# Shaping a nanobody against a DEAD/DEAH box helicase

The target is a DEAD/DEAH box helicase from Actinomycetes, possibly just one domain of it.

Target sequence: MVLAAADPANAYGAALPWPEPPEGAGHKPGRKAGSLVVLVDGDLTLYMERGGKTLLAWPTDPEDPSLRAAAEALANAARAGALGTVTVERTNGVSALTSPLGRALESAGFNATPRGLRLRA

The site centers on a target loop containing Val94, Leu97 and Thr98, followed by a helix bearing Pro100, Arg103 and Glu106. Pro114 and Arg115 lie on another loop.

The binder is a 116-residue nanobody, numbered sequentially rather than by an antibody scheme.

Starting sequence: EVQLVESGGGQVETGGSLRLSCQASGSLDDFFQMAWFRQRPGKEREFVATIWISDGHTTYGSSVKGRFTISRDNAKSTVYLQMNSLKPEDTAVYYCYARRGGSESWGQGTQVTVSS

All structures and outcomes here are computed, with each mutation judged from a modelled interface rather than measured. Each mutant is made from and compared with the current lead, initially the starting design. Residues belong to the binder unless marked as the target's.

## 1. Tyr97Leu and Arg99Phe

Problem: What happens when Tyr97Leu and Arg99Phe make CDR3 more hydrophobic?

Solution: The mutant is predicted to bind worse. Tyr97 hydrogen-bonds to target Thr98, and Arg99 to that residue's backbone. Neither new side chain can do this, a possible cause, though the mutant cannot be placed reliably on the target.

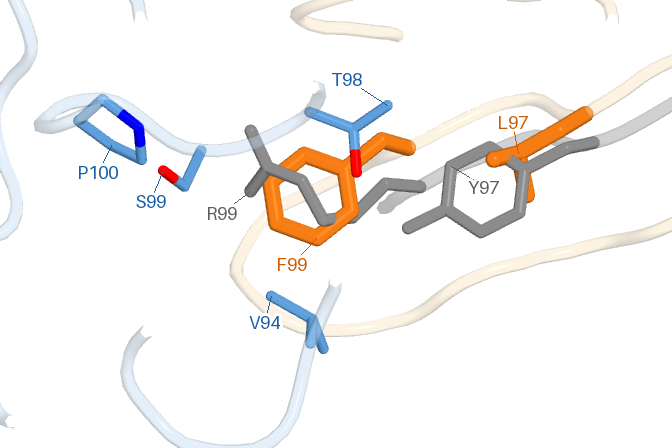
Tyr97Leu and Arg99Phe near target Val94 and Thr98, with old side chains gray, new ones orange and target residues blue. Each close-up shows one of several predicted models, with close polar atoms joined by dashes; a bond that most other predictions lack is treated as absent in the text.

## 2. Trp52Phe and Asp55Pro

Problem: How does CDR2 respond to Trp52Phe with Asp55Pro?

Solution: The pair is expected to hurt badly. In the lead, Trp52 rests against target Arg103 while Asp55 forms a salt bridge to it. The mutant's position is uncertain, but a smaller ring and a lost charge could undermine both contacts.

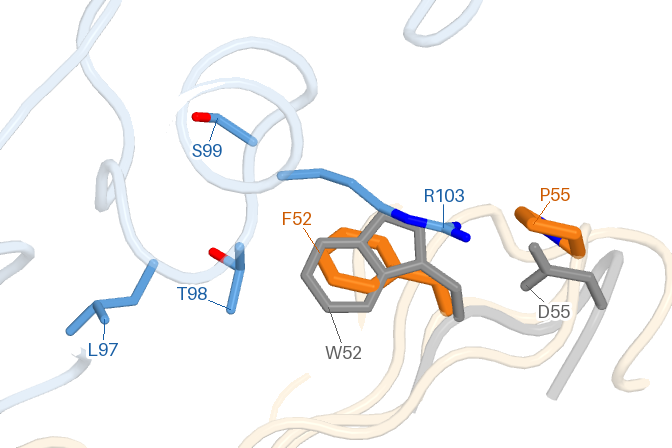
Trp52Phe and Asp55Pro, overlaid on the lead's pose, near target Thr98 and Arg103.

## 3. Thr59Arg and Arg99Ile

Problem: What follows from Thr59Arg in CDR2 and Arg99Ile in CDR3?

Solution: Predicted binding weakens sharply. Thr59's hydroxyl bond to target Glu106 and Arg99's bond to the target Thr98 backbone are both at stake. Arginine might seem to suit a glutamate, but no dependable arrangement emerges.

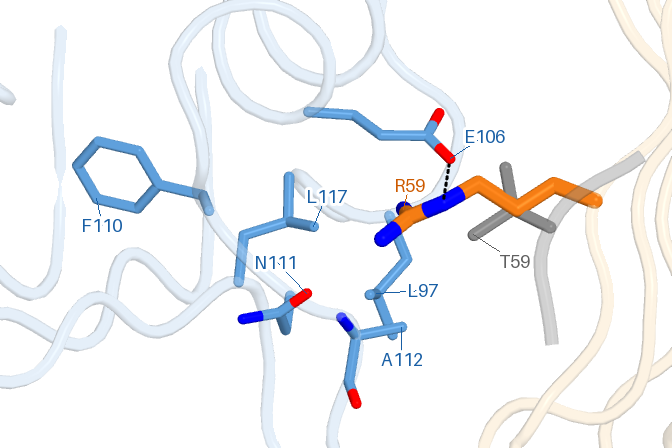
Thr59Arg near target Glu106 and Ala112.

## 4. Thr50Ser and Asp55Asn

Problem: What do the conservative CDR2 mutations Thr50Ser and Asp55Asn do?

Solution: They are predicted to weaken binding greatly, and leave the binding geometry unresolved. Thr50 only grazes target Leu97 and Thr98, so suspicion falls on Asn55, which lacks the charge to pair with target Arg103.

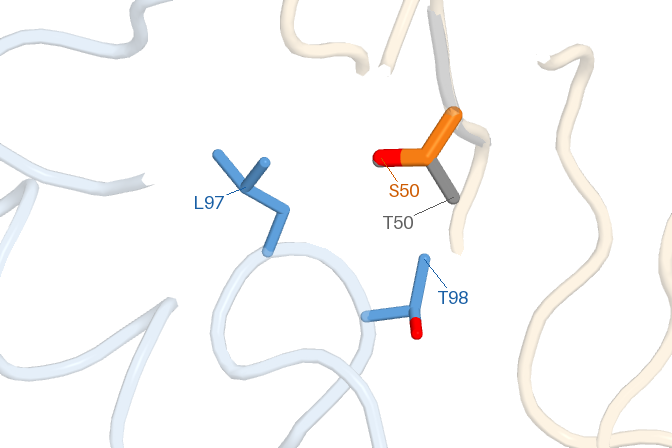
Thr50Ser, overlaid on the lead's pose, beside target Leu97 and Thr98.

## 5. Phe32Leu and Tyr97Leu

Problem: What if Tyr97Leu is paired with Phe32Leu in CDR1?

Solution: This mutant is predicted to bind better and becomes the current lead. Phe32 had no stable contact, whereas Leu32 lies against target Pro100, a good nonpolar match. Leu97 still touches target Thr98 without tyrosine's hydrogen bond, and Gln33 gains a bond to the target Leu97 backbone. Evidently the tyrosine hydroxyl is dispensable here.

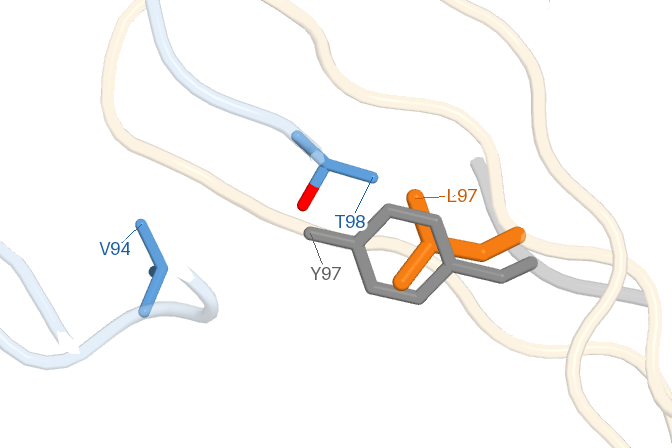
Tyr97Leu beside target Val94 and Thr98.

## 6. Gln33Ser

Problem: What does shortening a CDR1 side chain with Gln33Ser do?

Solution: It is predicted to strengthen binding and is kept. Gln33 hydrogen-bonded to the backbone of target Leu97 and Ser99; Ser33 bonds to that of target Thr98. Thr50 now bonds to the target Leu97 backbone, and Trp52 and Arg99 add contacts with target Thr98. The shorter residue probably lets its neighbors close in.

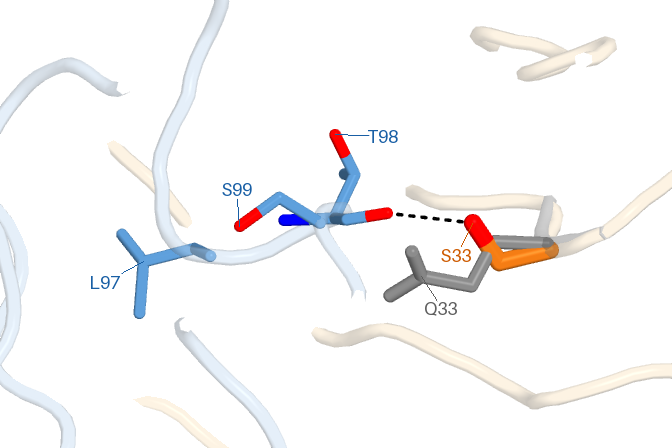
Gln33Ser beside target Leu97, Thr98 and Ser99.

## 7. Ser54Tyr

Problem: How does Ser54Tyr, adding a ring to CDR2, fare?

Solution: Much worse binding is predicted. Ser54 had no consistent partner, and Tyr54 gains a hydrogen bond to target Arg103. However, Trp52 leaves target Pro100 and Arg99 loses its bond to the target Thr98 backbone, perhaps outweighing the gain.

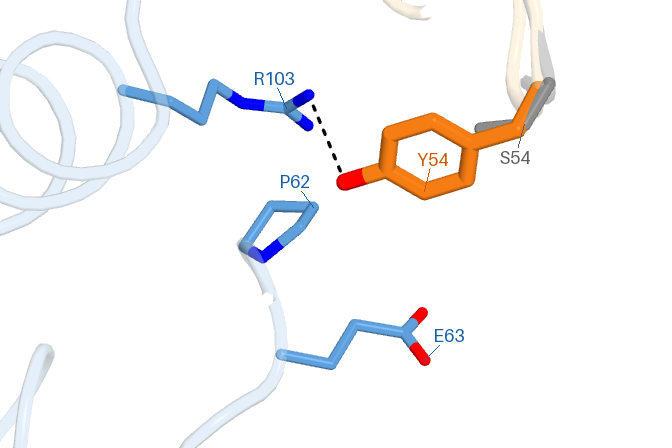
Ser54Tyr near target Pro62, Glu63 and Arg103.

## 8. Ser33Lys and Thr59Ile

Problem: What is the effect of Ser33Lys in CDR1 with Thr59Ile in CDR2?

Solution: The pair is expected to hurt considerably. It removes the hydroxyls that bond to the target's Thr98 backbone and Glu106 side chain. Lysine may also crowd the loop, although the model offers no trustworthy placement.

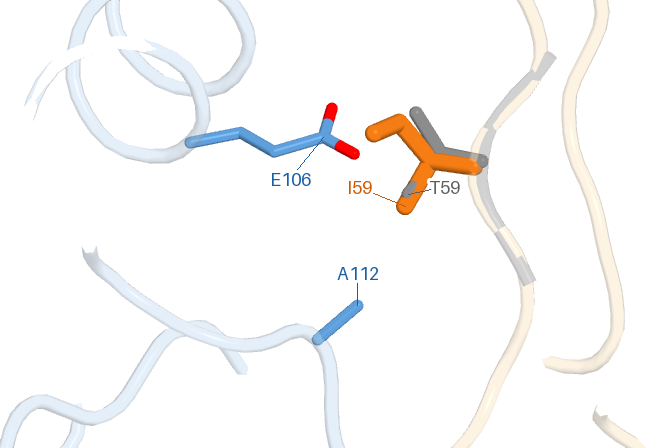
Thr59Ile, overlaid on the lead's pose, near target Glu106 and Ala112.

## 9. Leu28Ile, Ser54Tyr and Gly102Asn

Problem: What happens when Ser54Tyr joins Leu28Ile in CDR1 and Gly102Asn in CDR3?

Solution: The trio is predicted to bind better and takes over as the current lead. Gly102 merely brushed target Val94, while Asn102's amide reaches the target Glu23 backbone. Tyr54 bonds to target Arg103 and leans on target Pro62 and Glu63. Position 28 makes no lasting contact either way. Since Ser54Tyr alone was predicted to hurt, one or both companions apparently make the difference.

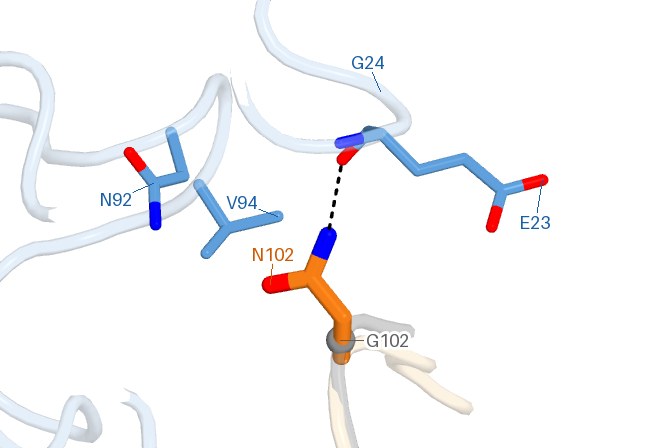
Gly102Asn near target Glu23, Asn92 and Val94.

## 10. Ser33Ala, His57Asp and Thr59His

Problem: How does Ser33Ala in CDR1 combine with His57Asp and Thr59His in CDR2?

Solution: Together they are predicted to weaken binding markedly. Asp57 trades histidine's contacts with target Arg103 and Glu106 for a salt bridge to that arginine, and His59 preserves threonine's bond to target Glu106. Ala33, however, cannot bond to the target Thr98 backbone, and several neighboring contacts lapse, which may explain the decline.

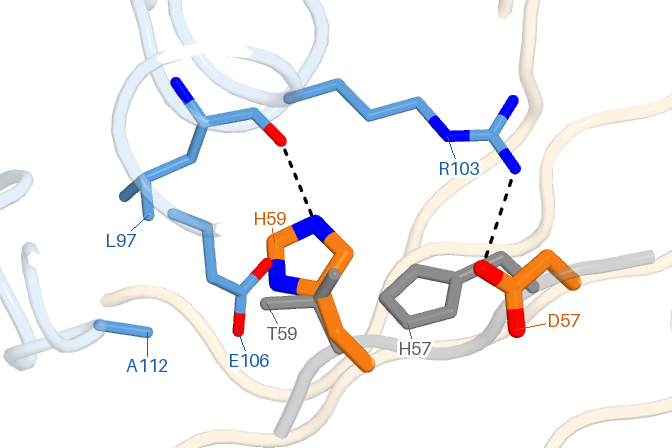
His57Asp and Thr59His near target Arg103 and Glu106.

## 11. Tyr54His and Thr59Asp

Problem: What do Tyr54His and Thr59Asp do to CDR2?

Solution: The mutant is predicted to bind far worse. Asp59 replaces a hydrogen bond to target Glu106 with a nearby negative charge, probably causing repulsion. His54 loses tyrosine's bond to target Arg103 and scarcely reaches target Glu63.

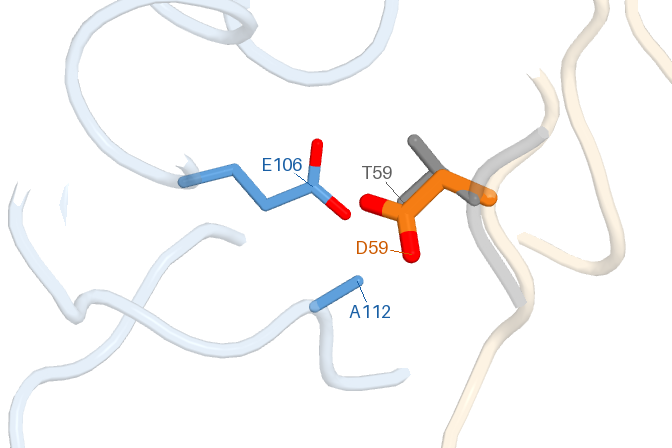
Thr59Asp near target Glu106 and Ala112.

## 12. Arg99Leu and Ser103Arg

Problem: What comes of Arg99Leu with Ser103Arg, both in CDR3?

Solution: They are expected to help, and both enter the current lead. Leu99 gives up arginine's hydrogen bonds to target Thr98 and Ser99 but keeps a nonpolar contact with target Val94. Position 103 has no regular partner before or after. Some neighboring contacts go, while Trp52 regains target Pro100 and Glu104 bonds to the target Ser95 backbone, so the benefit may be indirect.

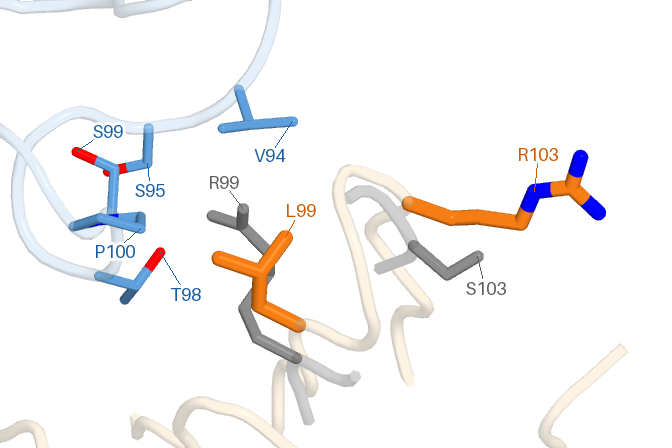
Arg99Leu and Ser103Arg near target Val94, Ser95 and Thr98.

## 13. Asp55Thr and His57Tyr

Problem: How do the CDR2 mutations Asp55Thr and His57Tyr play out?

Solution: Binding is predicted to weaken substantially. Tyr57 extends histidine's packing from target Arg103 to target Glu106, but neutral Thr55 loses the salt bridge to that arginine. Extra packing seems a poor substitute for the charge pair.

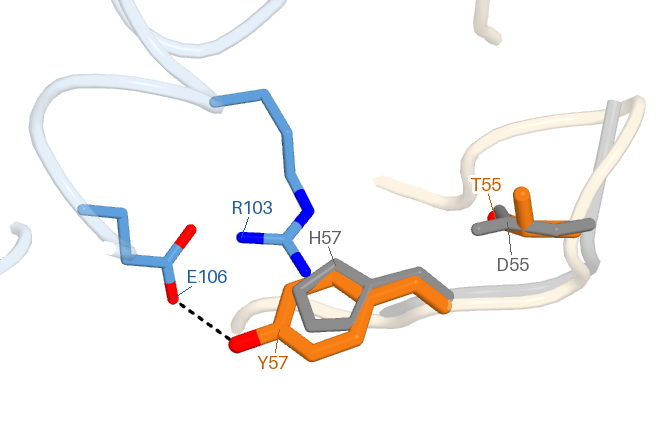
Asp55Thr and His57Tyr beside target Arg103 and Glu106.

## 14. Leu99Trp

Problem: What does enlarging a CDR3 side chain with Leu99Trp do?

Solution: It is expected to hurt a great deal. Leucine touched only target Val94; tryptophan also covers target Thr98, Ser99 and Pro100. Yet Thr50 loses its hold on the target loop and Trp52 slips off target Pro100, suggesting that the bulky ring displaces useful contacts.

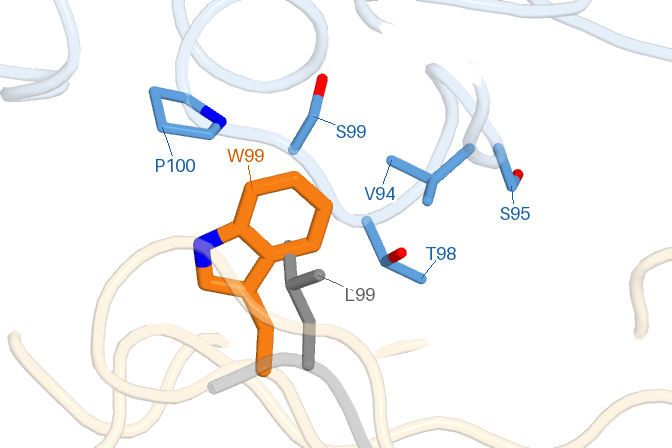
Leu99Trp beside target Val94, Thr98, Ser99 and Pro100.

## 15. Leu32Asp and Glu104Ser

Problem: What results from Leu32Asp in CDR1 and Glu104Ser in CDR3?

Solution: The prediction is much weaker binding. Charged Asp32 abandons leucine's nonpolar contact with target Pro100. Short, neutral Ser104 loses glutamate's salt bridge to target Arg90 and its bond to the target Ser95 backbone. Either loss could be responsible.

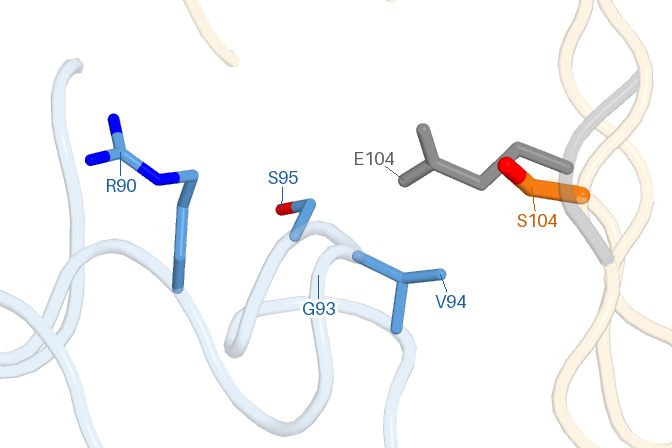
Glu104Ser near target Arg90, Val94 and Ser95.

## 16. Thr59His and Glu104Trp

Problem: What if Thr59His in CDR2 accompanies Glu104Trp in CDR3?

Solution: This mutant is predicted to bind much worse, and its orientation is unclear. Tryptophan cannot reproduce Glu104's charge pair with target Arg90. His59 kept Thr59's bond to target Glu106 in mutant 10, but that mutant also fared poorly, so neither mutation is cleared.

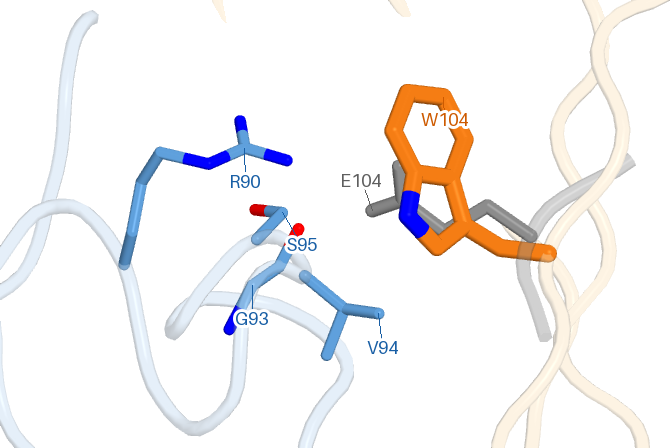
Glu104Trp, overlaid on the lead's pose, near target Arg90 and Val94.

## 17. Ser33Tyr and Trp52Leu

Problem: How does moving aromatic bulk from CDR2 to CDR1, through Ser33Tyr and Trp52Leu, turn out?

Solution: It is predicted to weaken binding severely, with no convincing complex. Trp52 spans target Thr98, Ser99, Pro100 and Arg103, probably too wide a surface for leucine. Tyrosine may not fit where Ser33 bonds to the target Thr98 backbone.

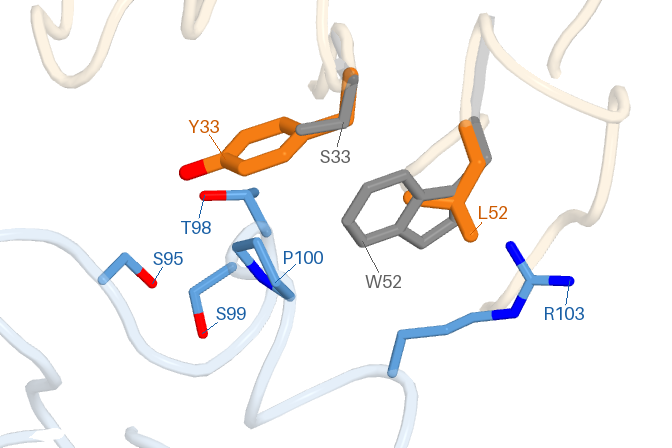
Ser33Tyr and Trp52Leu, overlaid on the lead's pose, near target Thr98, Pro100 and Arg103.

## 18. Tyr54Phe and Asp55Tyr

Problem: What do Tyr54Phe and Asp55Tyr, adjacent in CDR2, bring?

Solution: Far poorer binding is predicted. By now Tyr54 only skims target Glu63, so Phe54 has little contact to lose. Tyr55 settles against that glutamate but forfeits the salt bridge to target Arg103, the likelier cause.

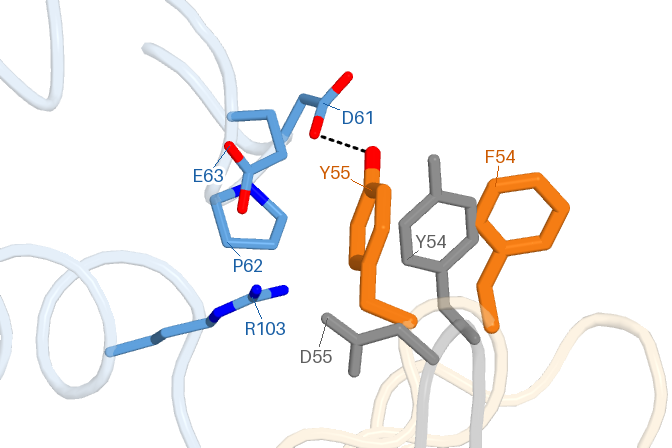
Tyr54Phe and Asp55Tyr near target Glu63 and Arg103.

## 19. Ser33Asp and Leu97Phe

Problem: What is the effect of Ser33Asp in CDR1 with Leu97Phe in CDR3?

Solution: They are expected to hurt heavily. Both new residues press on target Thr98, which the binder's Leu97 hardly touched. Ser33's hydrogen bond disappears, along with Thr50's contacts and Leu99's packing on target Val94, possibly through crowding.

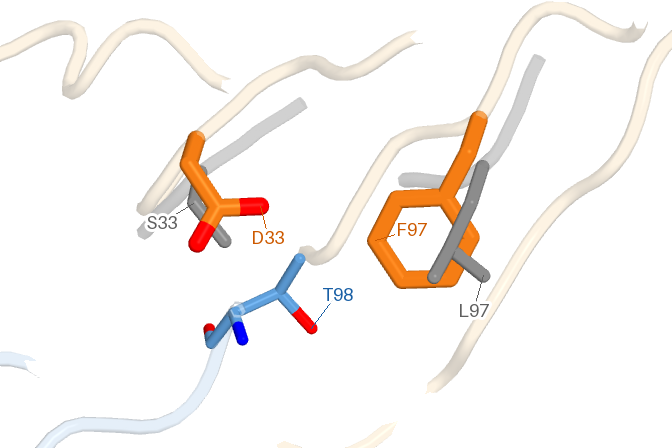
Ser33Asp and Leu97Phe beside target Thr98.

## What this target wants from a binder

Mutant 12 is the best design, confidently modelled and predicted to bind far better than the start. It carries Leu28Ile, Phe32Leu, Gln33Ser, Ser54Tyr, Tyr97Leu, Arg99Leu, Gly102Asn and Ser103Arg.

Final sequence: EVQLVESGGGQVETGGSLRLSCQASGSIDDFLSMAWFRQRPGKEREFVATIWIYDGHTTYGSSVKGRFTISRDNAKSTVYLQMNSLKPEDTAVYYCLALRGNRESWGQGTQVTVSS

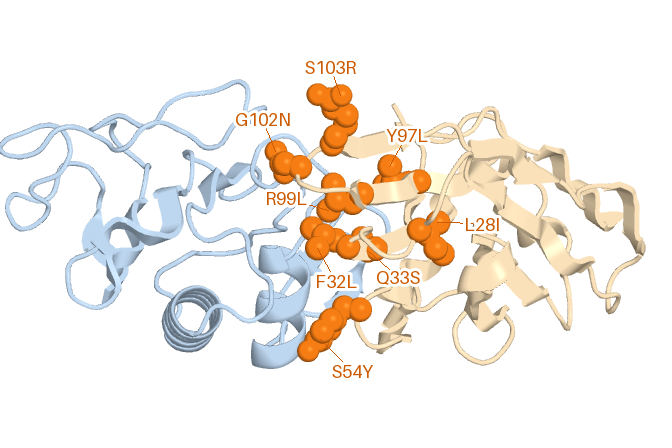
The final complex, with the target pale blue, the binder pale orange and side chains that differ from the start as orange spheres.

Along the target's central loop, the predictions favor small hydroxyl residues, Ser33 and Thr50, that bond to its backbone. They favor moderate nonpolar side chains nearby, with Leu99 on target Val94 and Leu32 on target Pro100, and a broad Trp52 ring spanning loop and helix.

Around this core, the preferred design pairs acids with arginines: Asp55 with target Arg103, and Glu104 with target Arg90. Thr59's hydroxyl meets target Glu106, and Asn102's amide reaches the backbone of target Glu23 and Asn92. In the framework, never mutated here, Glu44 pairs with target Arg115, while Glu46 and Phe47 lie against target Pro114.

The predictions argue against removing the charge at 55 or 104, placing an acid at 59, or adding bulk at 33 or tryptophan at 99. Most mutations were tested in combination, so the single-mutation evidence at 33 and 99 is the firmest. A new contact is best judged together with what its neighbors lose.